The target was a BON domain-containing protein from Pedobacter sp. PACM 27299.

Target sequence: MKTDEEIRKEVILAIQGEPILNQTELNVVVKDGIVTMMGTVNSSSKKFSAWRIAAGIQSVRAVELEIIVLPALNVNKGDDIKRFF

Starting nanobody (VHH), numbered sequentially: QVQLQESGGGLVQAGGSLRLSCAVSGSISDGDDVGWYRQAPGKQREFVASIIGLGFTNYRDSVKGRFTISRDNAKNTVYLQMNSLKPEDTAVYYCNAHVLNARRGNLFYNYWGQGTQVTVSS

In silico complex, binder last:
Amino acid sequence: MKTDEEIRKEVILAIQGEPILNQTELNVVVKDGIVTMMGTVNSSSKKFSAWRIAAGIQSVRAVELEIIVLPALNVNKGDDIKRFF
Amino acid sequence: QVQLQESGGGLVQAGGSLRLSCAVSGSISDGDDVGWYRQAPGKQREFVASIIGLGFTNYRDSVKGRFTISRDNAKNTVYLQMNSLKPEDTAVYYCNAHVLNARRGNLFYNYWGQGTQVTVSS
Repeated sequence: MKTDEEIRKEVILAIQGEPILNQTELNVVVKDGIVTMMGTVNSSSKKFSAWRIAAGIQSVRAVELEIIVLPALNVNKGDDIKRFF
Repeated sequence: QVQLQESGGGLVQAGGSLRLSCAVSGSISDGDDVGWYRQAPGKQREFVASIIGLGFTNYRDSVKGRFTISRDNAKNTVYLQMNSLKPEDTAVYYCNAHVLNARRGNLFYNYWGQGTQVTVSS
């Protein structure tokens, strides 16, 4: 069974290994197998990629997204991005 | 709770085809992501394909054009059609679901199936 710190390191290493996420500053916190991802990205594709990486790790029980997409003007008004984002 | 059950794995010769099924029990909405990962012995589990809703699909580059993911909402089942199979596709294939918490729009629970073995002989 992996500890929360082992999960956190695995998530960070996987993010660092993803080329689309280079130059992206994300903070990762893990508690009781729940990964919380925080920070800012400049596209929905990057937010999706970060989420996908964390969600694909077997020992992760859940992922909480606190990632803000900038420039995100359309996200906040009339945005039909499905409830996912 | 969501439970996932894979089926359809087996032994096939290179160039052949298999169709994997993932039967989903429990509540899945159109914002939830269902897909497939695979894991070969001694390697890390890797993403293969996923579908959100009825048509937002994503594929690992090495399977694009050969694999097709689809979802049948009436049967609450997700399929992975695998064509032109190669020995490198040999792995245990796991169904995976990420279910949005109804109370929190930013929390996704992670569920895994038990896996189904796919073996592609040369």

All structures and binding outcomes below were predicted by computation, and none came from experiment.

Under R104G and L107A, both in CDR3, predicted affinity for the target fell sharply. In the starting design, which served as the baseline, Arg104 formed a salt bridge with target Glu64 and Leu107 lay against the same strand residue. The variant could not be placed reliably on the target. Removing both a charge pair and a nonpolar contact probably weakened the hold on this strand, but the two effects could not be separated.

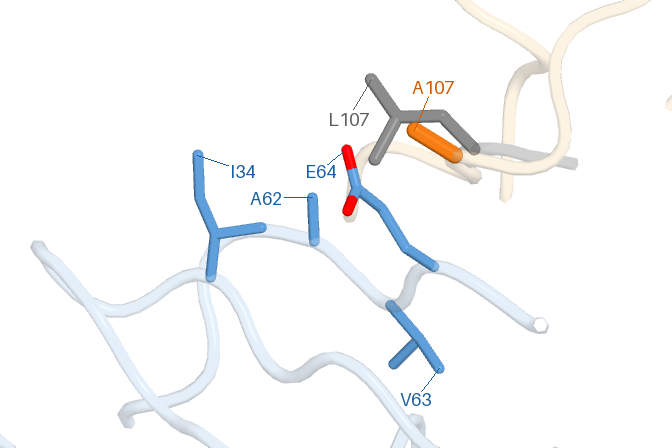
L107A beside target Ile34, Ala62, Val63 and Glu64, with the old side chain in gray, the new one in orange and target residues in blue. These views use one predicted model apiece and draw its polar contacts as dashes; a bond that most other predictions lack is treated as absent in the text.

The complex bearing D33R, in CDR1, was predicted to be looser than the baseline. Binder Asp33 had touched Trp51 and formed a salt bridge with Arg52, both on a target helix. Arg33 kept only the Trp51 contact and put a positive charge near Arg52, the likely cause of the decline. New hydrogen bonds from binder Tyr37 and His98 did not compensate, and His98 lost its bond to the backbone of target Ala55.

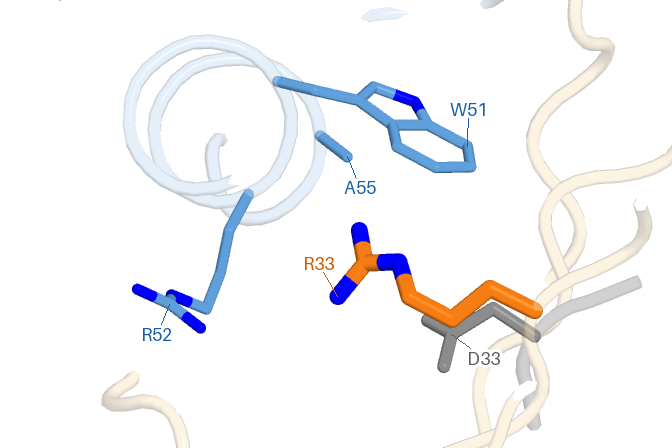
D33R with target Trp51, Arg52 and Ala55.

Checked in silico, F108N in CDR3 looked like a major downgrade. Binder Phe108 had rested against target Trp51, Leu65 and Phe84 while its backbone hydrogen-bonded to Val63. With asparagine, no dependable binding mode emerged. A small polar amide was presumably a poor substitute for a ring in this hydrophobic patch.

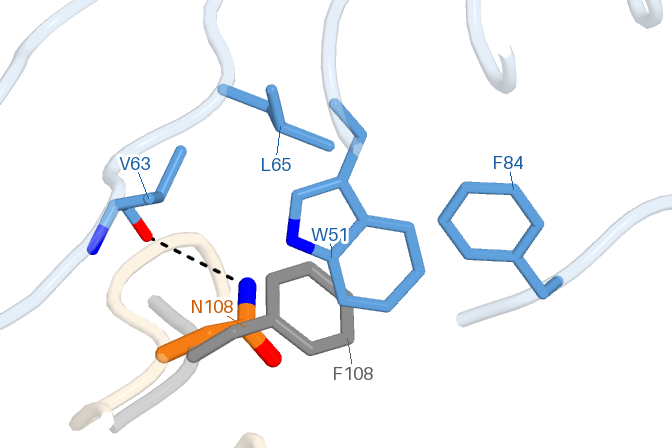
F108N with target Trp51, Val63, Leu65 and Phe84.

The L100Y variant was judged by the prediction to bind worse than the baseline. Neither leucine nor tyrosine at this CDR3 position touched the target consistently. Binder Phe56 lost its contact with target Phe48, so the effect may have been indirect, but the contacts offered no clear explanation.

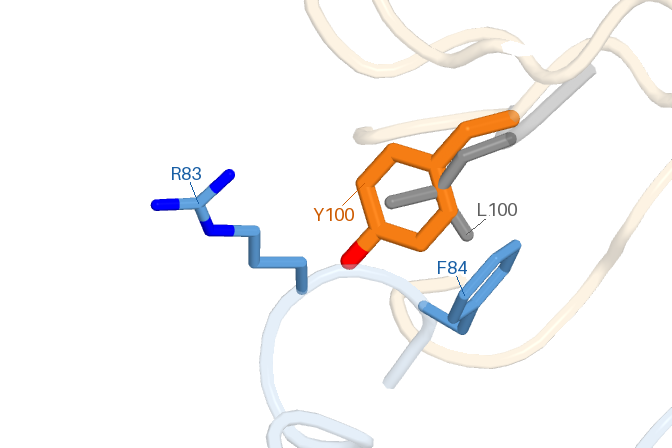
L100Y with target Arg83 and Phe84.

Predicted affinity after D33E and F108L stood far below that of the baseline. The model gave no trustworthy complex. Glutamate retained the charge that had paired with target Arg52 but was longer, and leucine remained hydrophobic but lacked the ring that had met target Trp51, Leu65 and Phe84. Either mutation, or both, could have been responsible.

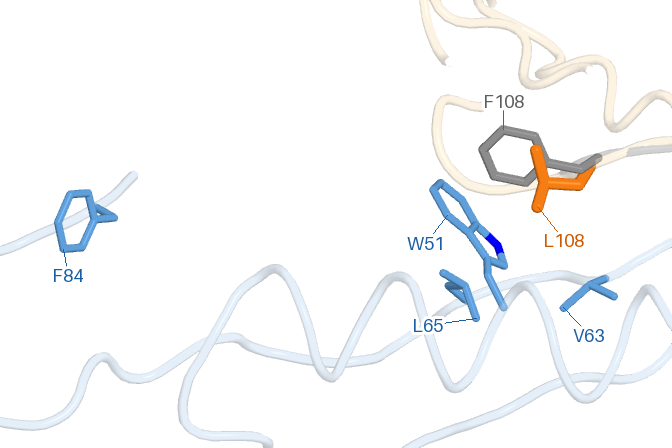
F108L with target Trp51, Val63, Leu65 and Phe84.

Under I52F, in CDR2, predicted affinity went up. Binder Ile52 had touched target Phe84, whereas Phe52 lay against Phe48 and Trp51 on the target helix. Packing among aromatic rings plausibly outweighed the loss of contacts between binder Asn58 and target Phe48 and between binder Phe108 and target Phe84. This variant became the baseline.

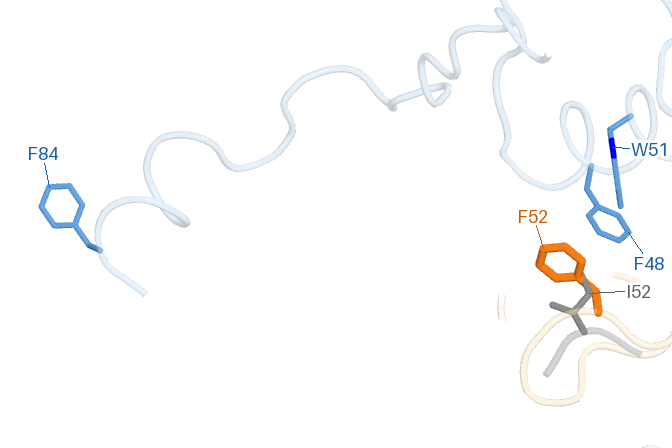
I52F with target Phe48, Trp51 and Phe84.

The complex bearing F52L and H98Y was predicted to be much looser than the baseline. Binder Phe52 had engaged target Phe48 and Trp51, while His98 in CDR3 had contacted target Trp51 and Ala55 and hydrogen-bonded to the Ala55 backbone. The variant's position on the target was left uncertain. Loss of the ring at 52, extra bulk at 98, or both may have disturbed the fit against the helix.

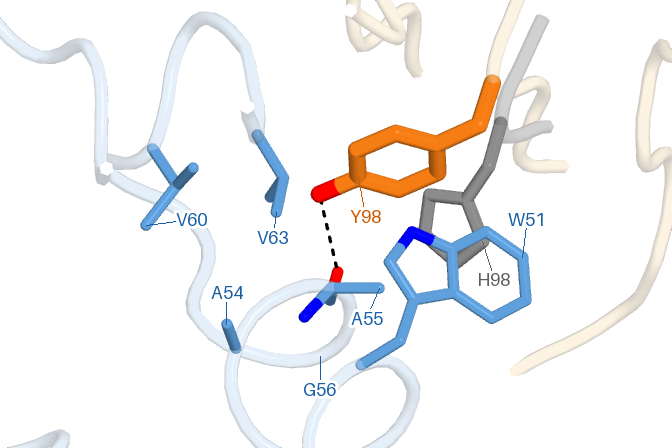
H98Y with target Trp51, Ala54, Ala55, Gly56, Val60 and Val63.

F108W looked like an upgrade in silico. In the baseline, binder Phe108 had reached target Trp51 and Leu65. Trp108 kept both, along with the backbone bond to Val63, and extended to Phe84 and Phe85, suggesting that the larger indole filled the hydrophobic patch more completely. Binder Asn58 and Trp112 also picked up contacts with target Phe48 and Gln58, respectively. The new baseline carried I52F and F108W.

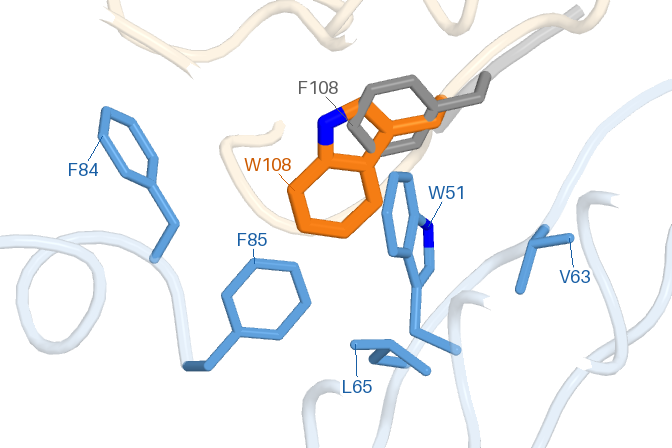
F108W with target Trp51, Val63, Leu65, Phe84 and Phe85.

The computed binding of the N110D variant was judged far worse. Asn110 in CDR3 had hydrogen-bonded to the backbones of target Ala55 and Val60, and its own backbone had paired with that of Arg61. No reliable complex was obtained with aspartate. Although similar in shape, aspartate cannot donate side-chain hydrogen bonds, and its charge would probably be unfavorable near backbone carbonyls.

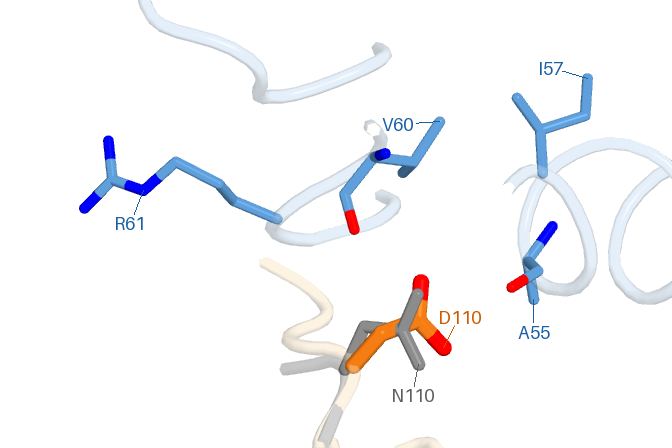
N110D, with the variant superimposed on the earlier design's pose, beside target Ala55, Ile57, Val60 and Arg61.

Predicted affinity after L107F stood about level with that of the baseline. Like leucine, binder Phe107 lay against target Glu64, and it also reached Ile34 and Ala62. However, binder Tyr109 lost Ala62 and Trp108 lost target Phe84, so the gains and losses may have cancelled. Leu107 was retained.

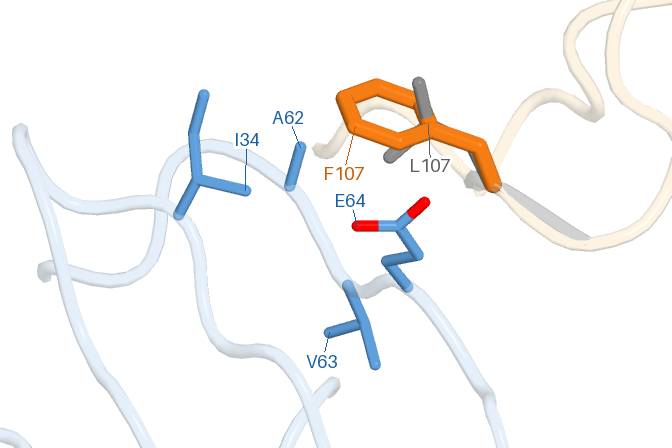
L107F with target Ile34, Ala62, Val63 and Glu64.

Under Y109A, in CDR3, predicted affinity dropped steeply. Binder Tyr109 had covered target Ala62, whereas alanine made no lasting contact. The binder shifted on the target, and its Asn58, Trp108 and Trp112 parted from target Phe48, Phe84 and Gln58, respectively. The tyrosine therefore seemed to help set the orientation of the whole binder, despite its modest direct contact.

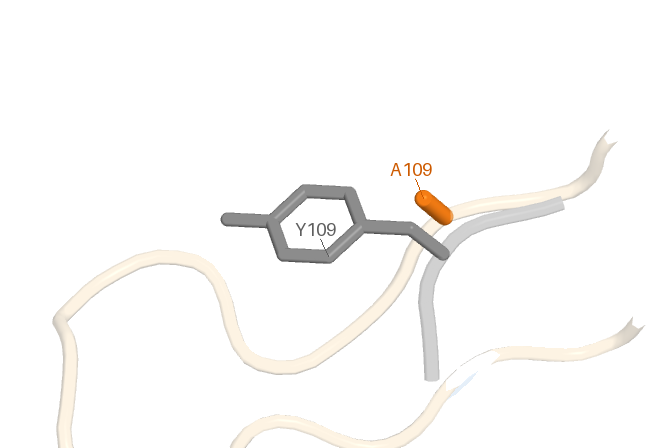
Y109A, with the old binder superimposed on the new pose and no target residue near enough to be drawn.

The complex bearing H98W and W108F was predicted to be considerably looser than the baseline. Binder Trp98 kept the contacts with target Trp51 and Ala55 and spread to Val60, Ala62 and Val63, but lacked the histidine's hydrogen bond. Phe108 gave up target Leu65 and Phe84. CDR2 gained contacts with target Asp80, while framework Tyr37, Arg45 and Phe47 lost theirs with target Gly56, Gln58 and Arg52. The reversion at 108 undid an earlier predicted gain, and bulk at 98 may also have pushed the framework away from the helix.

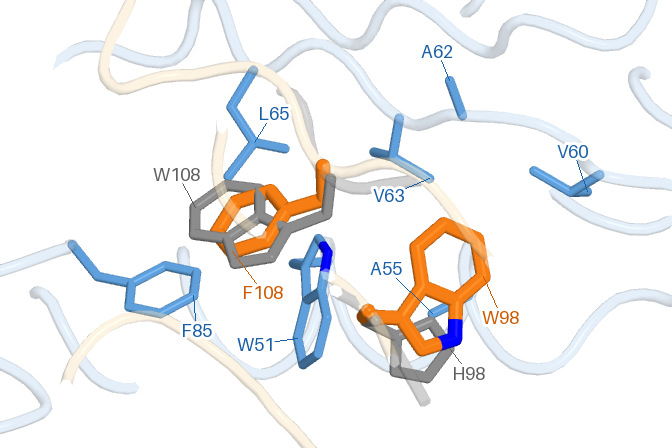
W108F and H98W with target Trp51, Ala55, Val60, Ala62, Val63, Leu65 and Phe85.

Checked in silico, N110F looked like a severe downgrade. Binder Phe110 kept the backbone pairing with target Arg61 and touched Ala54, Ala55, Val60, Arg61 and Val63. It could not, however, make the asparagine's hydrogen bonds to the Ala55 and Val60 backbones, and binder Trp112 lost target Gln58. Together with N110D, this suggested that the site needed a neutral hydrogen-bond donor, for which broader nonpolar contact was no substitute.

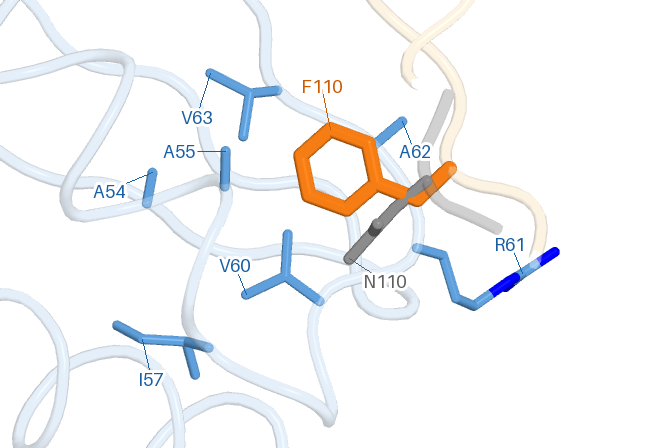
N110F with target Ala54, Ala55, Ile57, Val60, Arg61, Ala62 and Val63.

The L107N variant was judged to bind much worse in the prediction. Binder Leu107 had rested against target Glu64, and with asparagine the model found no convincing placement. Since phenylalanine had been tolerated, the position appeared to need a sizeable nonpolar side chain over the target strand, with its exact shape mattering less.

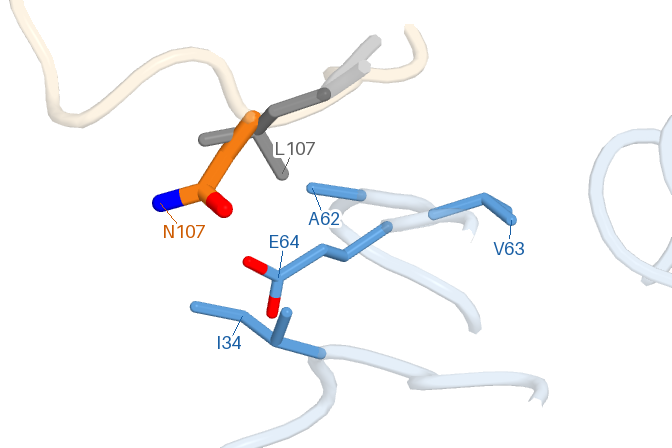
L107N, with the variant superimposed on the earlier design's pose, beside target Ile34, Ala62, Val63 and Glu64.

Predicted affinity after W108M stood far below that of the baseline. Binder Met108 retained target Trp51, Phe84 and the backbone bond to Val63 but no longer reached Leu65 or Phe85. Binder Phe56 also lost target Phe48 and Ile81, and Asp30 lost a salt bridge with target Arg83, although framework Tyr37 and Trp112 gained contacts with the helix. A flexible hydrophobic chain apparently could not replace a broad aromatic ring.

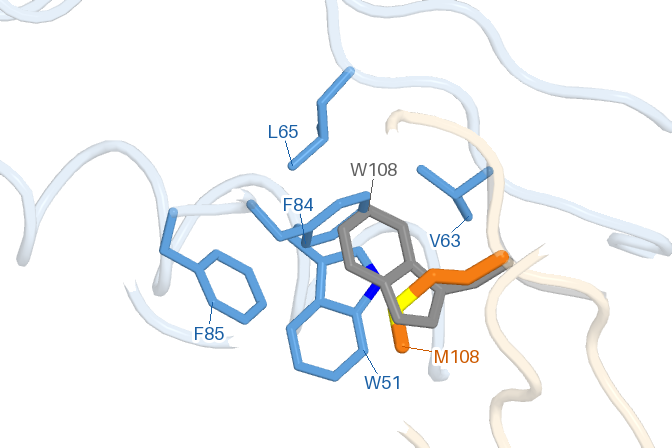
W108M with target Trp51, Val63, Leu65, Phe84 and Phe85.

Under L54D and H98L, predicted affinity rose. Leu54 in CDR2 had made no persistent contact, whereas Asp54 formed a salt bridge with target Arg83, which binder Asp30 relinquished. Leu98 lost the histidine's hydrogen bond but lay against target Trp51, Arg52 and Ala55. Binder Asp33 and Tyr37 gained hydrogen bonds to Arg52, while Arg45 and Phe52 lost target Gln58 and Ile81, respectively. The new charge pair and a closer fit to the helix were both plausible contributors, and neither mutation was tested alone. Both were carried forward.

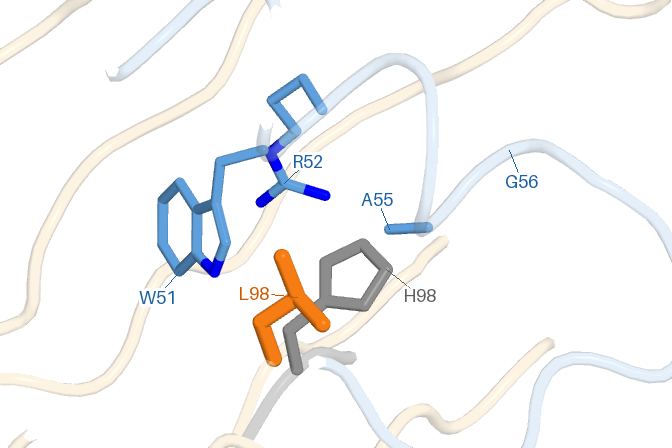
H98L with target Trp51, Arg52, Ala55 and Gly56.

The best design overall combined I52F, L54D, H98L and F108W. Its interface was modelled with confidence, and it was predicted to bind far better than the starting nanobody.

Final sequence: QVQLQESGGGLVQAGGSLRLSCAVSGSISDGDDVGWYRQAPGKQREFVASIFGDGFTNYRDSVKGRFTISRDNAKNTVYLQMNSLKPEDTAVYYCNALVLNARRGNLWYNYWGQGTQVTVSS

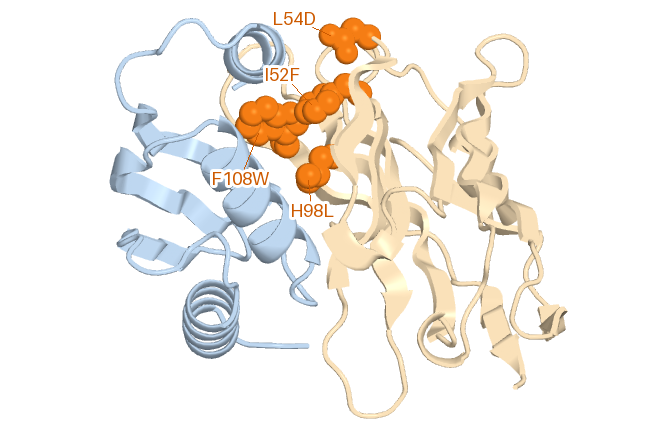
The whole final complex, with the target in pale blue, the binder in pale orange and side chains that differ from the start as orange spheres.

Overall, the predictions favored aromatic side chains against the target's hydrophobic surface: tryptophan at binder position 108 for Trp51, Leu65, Phe84 and Phe85, and phenylalanine at 52 for Phe48 and Trp51. CDR3 ran along the target's Arg61 to Leu65 segment through backbone hydrogen bonds. There, the predictions favored leucine or phenylalanine at 107, tyrosine at 109, and asparagine at 110 to bond with the backbones of target Ala55 and Val60. Complementary charges linked binder Asp33 to target Arg52, Asp54 to Arg83, and Arg104 to Glu64, although the roles of Asp54 and Arg104 were not isolated. Leucine at 98 suited the helix face when introduced alongside Asp54.

The predictions disfavored a positive charge at binder position 33, tyrosine at 100, a small polar residue at 107, non-aromatic residues at 108, truncation of Tyr109, and either an acid or a bulky ring at 110. Large aromatics at 98 also fared poorly, though only in double mutants. Touching more target residues did not by itself improve predicted binding when it cost hydrogen bonds or neighboring contacts.